Student: The target is a sulfurtransferase from a Legionellales bacterium: MIKEISSSEAYGILQESVDAVLIDVRTKMEYEYVGHPKDSIHIALKEPPEWKTFSSFVHDVSSLLKEKFPDVGDLPSIKIFLICRSGKRSSEAALLLEADGYKYLFNVYDGFEGDKNINGHRNLINGWRFSNLPWEQN

The starting binder is a nanobody, numbered sequentially rather than by an antibody scheme: EVQLVESGGGLVQAGGSLRLSCAASGSITSDNLNRWYRQAPGKQRELVASIITDSYIHYVDSVKGRFTISRDNAENTLYLQMNSLKPEDTAVYYCWDQRDVVYDNQYWGQGTQVTVSS

Predicted complex (target, then binder):
């Protein structure tokens, strides 16, 4: 089951949980230069110029979870929080993982930069940065 | 490029029903992510319901079992059927559309007021 959850709710659960991970599915350029949630793991769903979902995405998630949680025998028991710019790509990522048997999936619906306001500006309505949650950029 | 226009809001007694409509000036397709949000005075805009795919719909817990989101792609219209309304459902309701490509803009409606009297 996929639950849609706000950035603030996701942060609260992540701070309290040991077998939980925040995966940022944006492009490398977005992750590096726009910034990203502190302690997030980067696994891009799509990259330019094709902007197609990588067929390896689910495998890459599983491989990283095995490395990060070597003592967890049941990877589907891990809580996986997925974040992108404003929820679209992370919802797709969550659907792919659910189809592969992952059970504790959370889509951070407001994303890192959040939704655009009437003037087309992000970070003014919702999102990880709007909520003053820890983040960094390179 | 796309305009969204909400309608169907108004004043209703607790326990009543309203159906919100959101007409889009452009095509709504199965690849669109569609949502209804609401915003009460002095509060942040919050998610109400999402159509993630035509076969995958999410409701926040406070409205689950009472509200139904749907869309009619042929009419380019998003709906929110609201039943068993409570005073805490009082808010401005916004429809929201995001295209399926990463660079597509997202679009908001201007909002429609829903007021539930006790």
């Amino acid at each position: 089951m996929i639950k849609e959850i706000s950035s603030s709710e996701a942060y609260g659960i992540l701070q309290e949980s040991v077998d939980a991970v925040l995966i940022d599915v944006r492009t490398k350029m977005e992750y590096e230069y726009v910034g990203h949630p502190k302690d997030s793991i980067h696994i891009a769903l799509k990259e330019p110029p094709e902007w197609k979902t990588f067929s390896s995405f689910v495998h890459d998630v599983s491989s990283l979870l095995k490395e990060k949680f070597p003592d967890v025998g049941d990877l589907p028991s891990i809580k996986i929080f997925l974040i992108c710019r404003s929820g679209k790509r992370s919802s797709e990522a969550a659907l792919l993982l659910e189809a592969d048997g992952y059970k504790y999936l959370f889509n951070v619906y407001d994303g890192f930069e959040g939704d655009k306001n009437i003037n087309g500006h992000r970070n003014l309505i919702n999102g990880w940065r709007f909520s003053n949650l820890p983040w960094e950029q390179n | 490029e796309v305009q969204l226009v909400e309608s169907g809001g108004g004043l209703v007694q607790a326990g009543g029903s309203l159906r919100l409509s959101c007409a889009a000036s452009g095509s709504i397709t199965s690849d669109n992510l569609n949502r209804w949000y609401r915003q009460a005075p002095g509060k942040q805009r919050e998610l109400v319901a999402s159509i993630i795919t035509d076969s995958y719909i999410h409701y926040v817990d406070s409205v689950k079992g009472r509200f139904t989101i749907s869309r009619d792609n042929a009419e380019n219209t998003l709906y929110l059927q609201m039943n068993s309304l409570k005073p805490e459902d009082t808010a401005v309701y916004y429809c929201w559309d995001q295209r399926d490509v990463v660079y597509d803009n997202q679009y908001w409606g201007q909002g429609t007021q829903v007021t539930v009297s006790s």

Where do they meet?

Tutor: The binder's CDR1 and CDR2 face the target's strand at Ile2 to Glu4, its Tyr109, and helical residues including Lys88 and Leu95. CDR3 and the nearby framework reach target loops around Trp51, Ser86 and Asp115. All structures and outcomes here are computed predictions, not measurements. Each variant is compared with the reference, the best design so far.

Student: Is the tyrosine 56 to arginine variant predicted to bind worse than the starting design?

Tutor: Yes, far worse. The binder's Tyr56, in CDR2, lies against target Ile2, Leu95 and Glu98, hydrogen bonding to Glu98 and the Ile2 backbone. Arginine keeps Leu95 and forms a salt bridge with Glu98, but loses Ile2. A charge pair apparently cannot replace the ring.

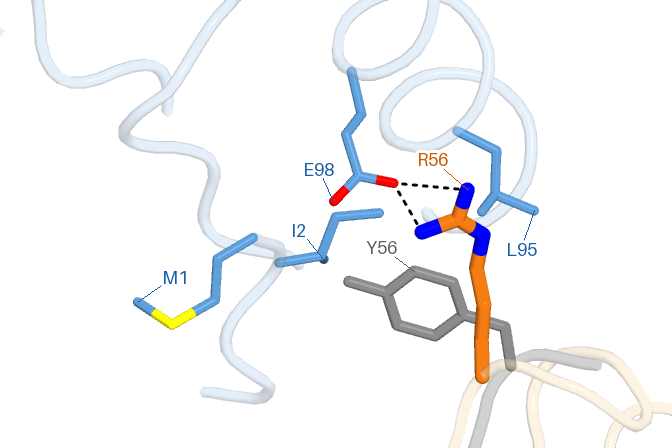
Tyrosine 56 to arginine near target Ile2, Leu95 and Glu98, with the old side chain gray, the new one orange and target residues blue. The close-ups each come from a single predicted structure, whose polar contacts are dashed; a bond that most other predictions lack is treated as absent in the text.

Student: Does tyrosine 56 to isoleucine retain less predicted affinity?

Tutor: Yes, it retains less. Isoleucine touches only target Leu95 and has no hydroxyl for hydrogen bonding, so hydrophobicity alone seems insufficient. As with arginine, binder Ser50 also loses its hydrogen bond to target Glu4.

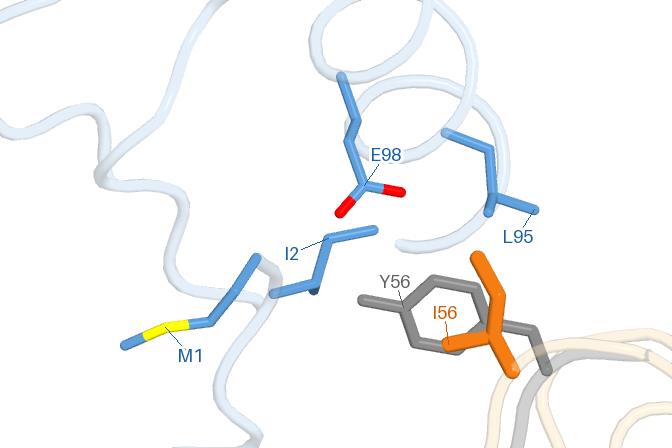
Tyrosine 56 to isoleucine near target Ile2, Leu95 and Glu98.

Student: Would leucine 33 to glutamine with arginine 35 to asparagine help or hurt?

Tutor: Hurt badly, in the prediction, leaving no reliable pose. In the reference's CDR1, Leu33 rests on target Lys88, while Arg35 forms a salt bridge with target Glu4 and both contacts Tyr109 and bonds to its backbone. Asparagine lacks that reach and charge, but either substitution could be responsible.

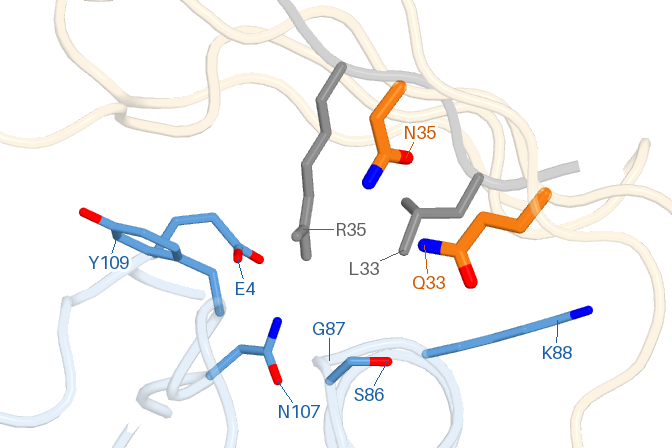
Arginine 35 to asparagine and leucine 33 to glutamine near target Glu4, Lys88 and Tyr109.

Student: Is histidine 58 to tyrosine with valine 101 to threonine expected to bind worse?

Tutor: No, better, and this becomes the reference. In CDR2, Tyr58 keeps histidine's contacts with target Lys3 and Glu4, including the backbone hydrogen bond. In CDR3, Thr101 meets target Lys88 and Arg89, where valine made no stable contact. A larger ring or a more polar loop might help, but their effects are not separated.

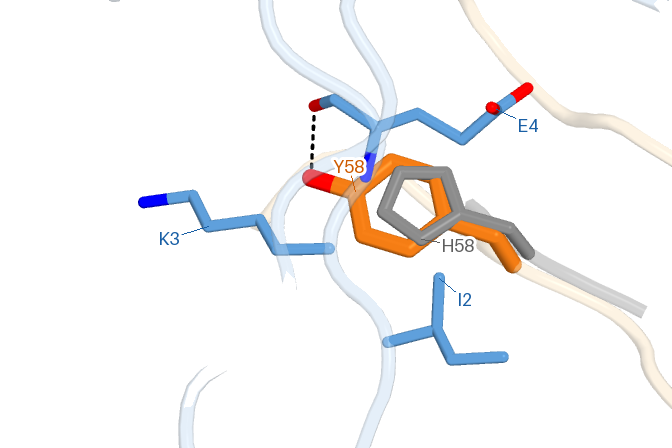
Histidine 58 to tyrosine near target Ile2, Lys3 and Glu4.

Student: Does leucine 33 to proline lower the predicted affinity?

Tutor: Yes, sharply. Proline only grazes target Lys88, and binder Arg35 no longer lies against target Tyr109. New hydrogen bonds elsewhere do not compensate. Leucine probably suits the hydrocarbon stem of the lysine, and proline may also distort CDR1.

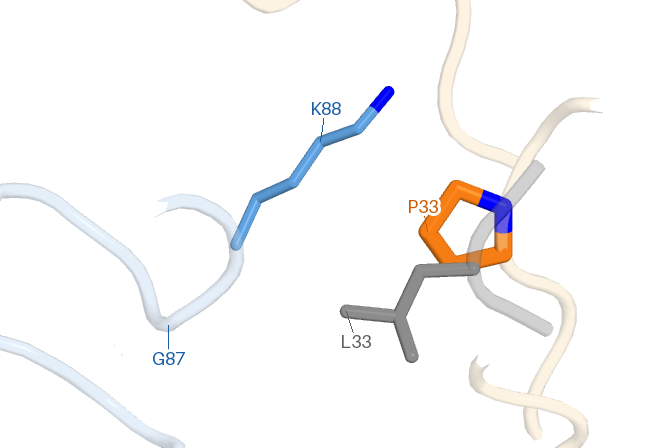
Leucine 33 to proline near target Gly87 and Lys88.

Student: Would leucine 33 to phenylalanine with tyrosine 56 to tryptophan help or hurt?

Tutor: The prediction is that they hurt. Phe33 adds target Ser91 to its Lys88 contact, and Trp56 trades target Glu98 for Glu4 and Ser91. However, binder Arg35 loses target Tyr109, and binder Asp31 loses its backbone bond to target Lys88. The added bulk may displace CDR1.

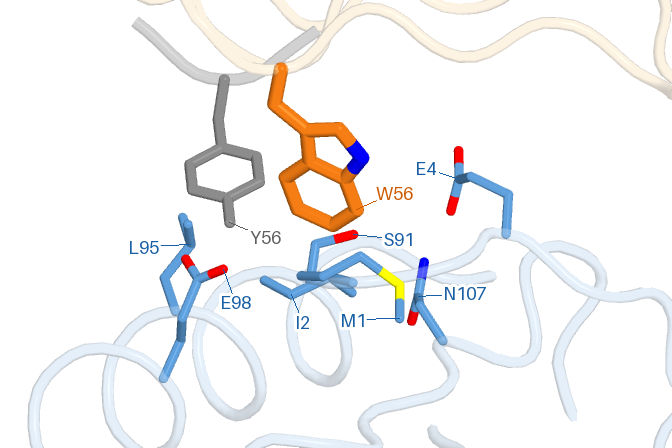
Tyrosine 56 to tryptophan near target Ile2, Glu4, Ser91, Leu95 and Glu98.

Student: Is arginine 35 to phenylalanine with isoleucine 52 to valine a worse binder in the model?

Tutor: Yes, much worse, with no dependable pose. Phenylalanine cannot pair with target Glu4, and valine shortens a CDR2 side chain that lay against Glu4 and Leu95. Both variants replacing binder Arg35 lose their pose, which suggests it is an anchor, though neither isolates it.

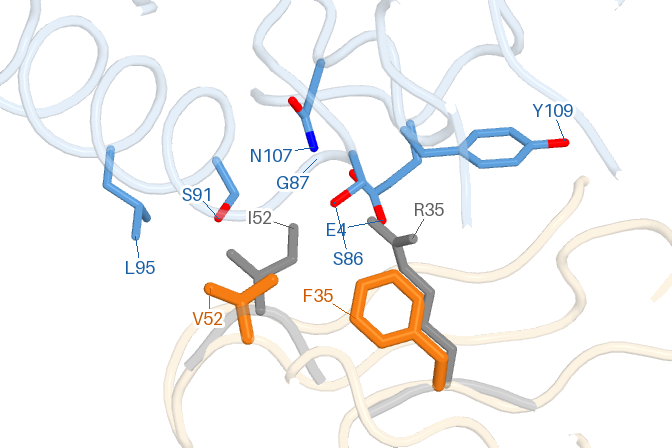
Arginine 35 to phenylalanine and isoleucine 52 to valine, laid onto the earlier design's pose, near target Glu4, Leu95 and Tyr109.

Student: Does glutamine 98 to tryptophan with asparagine 105 to glutamine retain less predicted affinity?

Tutor: Yes, far less. These CDR3 positions behave much as before, with 98 against target Lys88 and 105 brushing target Lys116, so their own contacts do not explain it. Elsewhere, binder Arg35, Ile52 and Thr101 lose packing on target Tyr109, Leu95 and Lys88 respectively, perhaps because the larger side chains shift the binder.

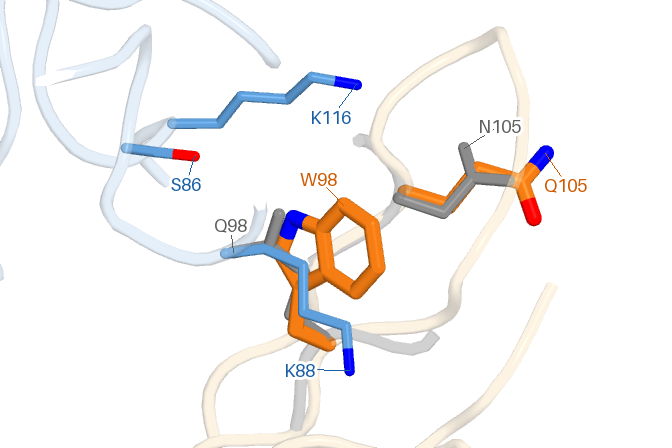
Glutamine 98 to tryptophan and asparagine 105 to glutamine near target Ser86, Lys88 and Lys116.

Student: Would isoleucine 52 to leucine with glutamine 98 to glycine help or hurt?

Tutor: They are predicted to hurt greatly. Leu52 meets target Ser91 instead of Glu4 and Leu95, and Gly98 hardly reaches target Lys88. The salt bridge from binder Arg35 to target Glu4 also goes. Leucine's different branching may fit poorly, but this pair cannot settle that.

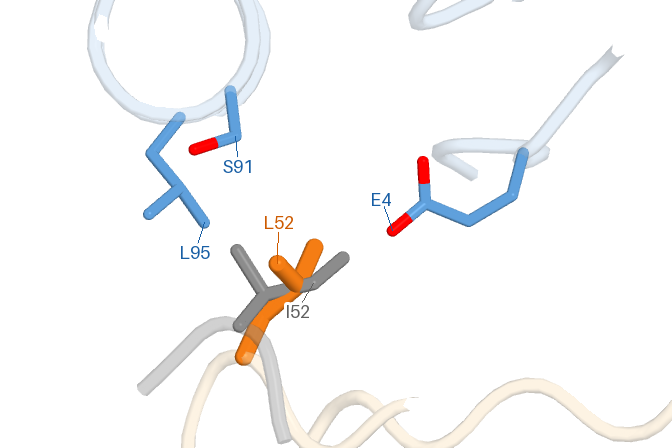
Isoleucine 52 to leucine near target Glu4, Ser91 and Leu95.

Student: Is serine 50 to glycine with isoleucine 52 to leucine expected to bind worse?

Tutor: Yes, worse. Glycine removes the CDR2 hydroxyl that bonds to target Glu4, and Leu52 only skims target Lys88, Ser91 and Leu95. Binder Tyr56 gains a bond to Glu4, but the Arg35 salt bridge disappears, as in the other Leu52 variant.

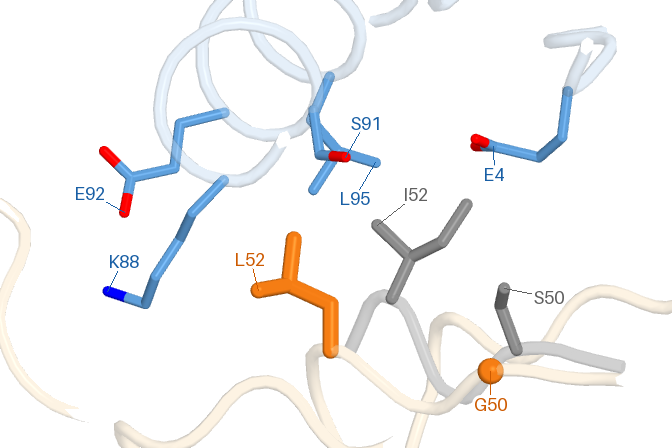
Isoleucine 52 to leucine and serine 50 to glycine near target Glu4, Ser91 and Leu95.

Student: Does leucine 33 to proline with tyrosine 103 to leucine retain less computed affinity?

Tutor: Yes, far less. In CDR3, Leu103 settles against target Trp51, where tyrosine only brushed target Arg85, Lys116 and Arg122. Pro33 makes no lasting contact. Proline alone already costs heavily, so this says little about Leu103.

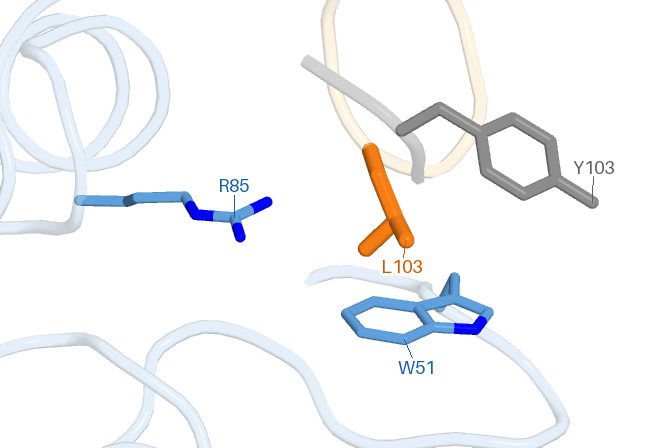
Tyrosine 103 to leucine near target Trp51 and Arg85.

Student: Would serine 50 to methionine with tyrosine 58 to arginine help or hurt?

Tutor: Hurt, by the prediction. Both new side chains touch target Glu4, but neither keeps its predecessor's hydrogen bond, and Arg58 loses target Lys3. Binder Arg35 also loses its salt bridge. The space around Glu4 may be too tight for these long side chains.

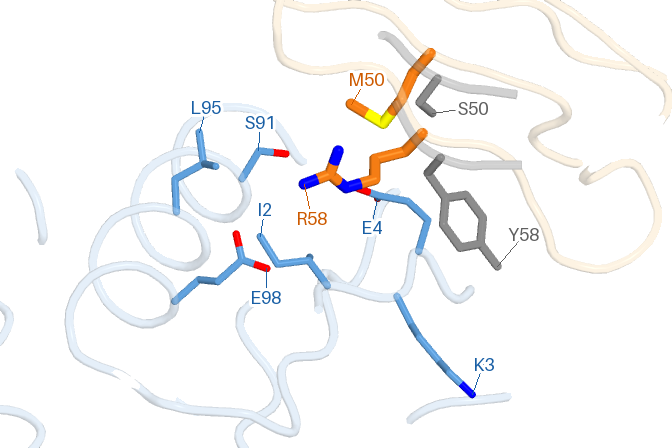
Tyrosine 58 to arginine and serine 50 to methionine near target Lys3 and Glu4.

Student: Is serine 50 to lysine with tyrosine 56 to serine predicted to bind worse?

Tutor: Yes, far worse, and no trustworthy pose emerges. Lysine could in principle pair with target Glu4, but may crowd binder Arg35 with like charge. Serine gives up the ring that covers target Ile2 and Leu95. Either could explain the loss.

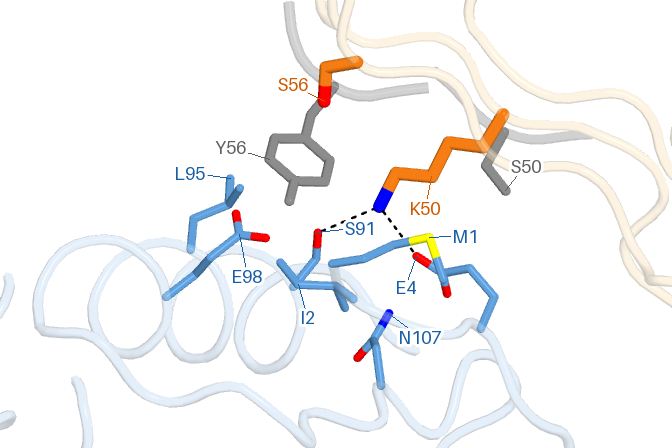
Tyrosine 56 to serine and serine 50 to lysine near target Ile2, Glu4 and Leu95.

Student: Does isoleucine 52 to phenylalanine retain less predicted affinity?

Tutor: No, it holds more and becomes the reference. Phe52 leaves target Glu4 and spreads across Lys88, Ser91, Glu92 and Leu95, so a broad ring seems to suit this helix face. Binder Tyr56 trades packing on target Glu98 for Ser91 and Glu4, hydrogen bonding to the latter.

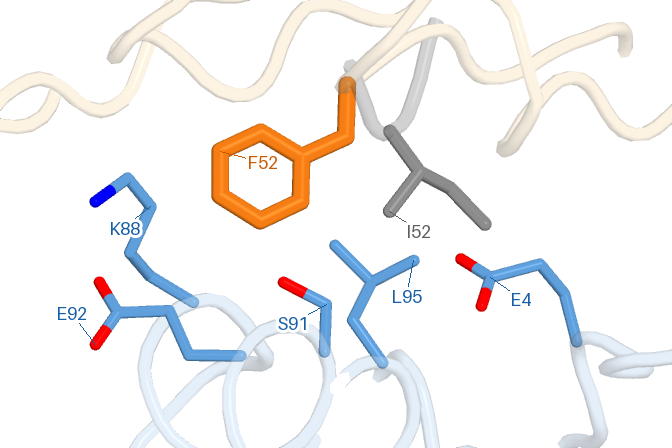
Isoleucine 52 to phenylalanine near target Glu4, Lys88, Ser91, Glu92 and Leu95.

Student: Would phenylalanine 52 to threonine help or hurt?

Tutor: It is predicted to hurt severely. Threonine holds none of the ring's helix contacts, probably being too short and polar. Binder Tyr56 also loses its contact with target Ser91 and its bond to Asn107.

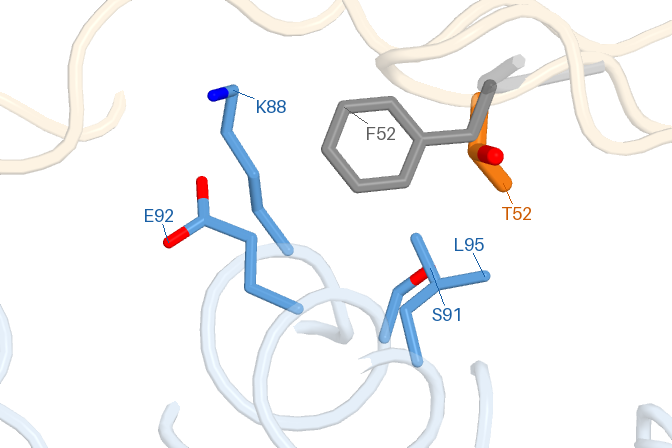
Phenylalanine 52 to threonine near target Lys88, Ser91, Glu92 and Leu95.

Student: Is asparagine 34 to leucine with glutamine 98 to glycine expected to bind worse?

Tutor: No, better, and it becomes the reference. Position 34, in CDR1, has no steady target contact either way, and Gly98 gives up a bond to target Ser86 and most contact with Lys88. Yet binder Asp100 now bonds to target Trp51, and binder Tyr103 lies against target Thr27 and Pro48. CDR3 may be resettling, though neither substitution can take the credit alone. Glycine's earlier pairing with Leu52 fared badly, so context evidently matters.

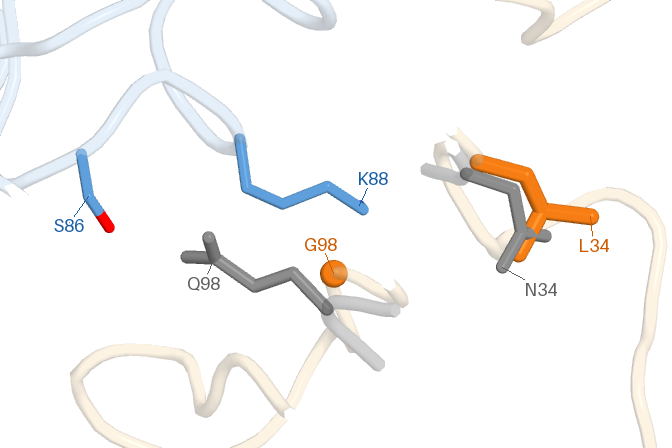
Glutamine 98 to glycine and asparagine 34 to leucine near target Ser86 and Lys88.

Student: Which design is best overall?

Tutor: This last one, carrying Leu34, Phe52, Tyr58, Gly98 and Thr101. It has a confidently modelled interface and is predicted to bind far better than the start: EVQLVESGGGLVQAGGSLRLSCAASGSITSDNLLRWYRQAPGKQRELVASIFTDSYIYYVDSVKGRFTISRDNAENTLYLQMNSLKPEDTAVYYCWDGRDTVYDNQYWGQGTQVTVSS

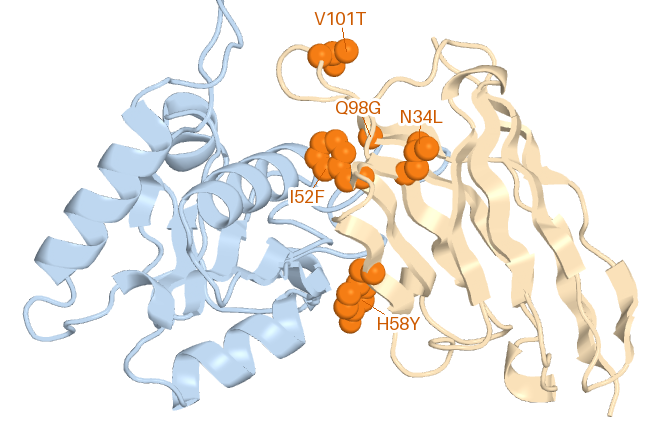
The final complex, with the target pale blue, the binder pale orange and side chains that differ from the start as orange spheres.

Student: What does this target want from a binder?

Tutor: The predictions favor aromatic cover for its helix and strand: binder Phe52 over target Ser91, Glu92 and Leu95, with Tyr56 beside it reaching target Ile2 and Glu4. They favor keeping binder Leu33 against target Lys88 and, on evidence from paired substitutions, surrounding target Glu4 with a positive Arg35, a small Ser50 and a ring at 58.

In the final model, CDR3 adds Val102 and Tyr103 against target Trp51, salt bridges from Asp100 and Asp104 to target Lys46 and Arg89, and Trp96 against target Asp115, though none of these is tested alone.

The predictions disfavor proline at binder position 33, threonine at 52, and arginine or isoleucine at 56. Less certainly, they warn against leucine at 52, long side chains at 50, and new contacts gained at the expense of Arg35's hold on target Glu4 and Tyr109.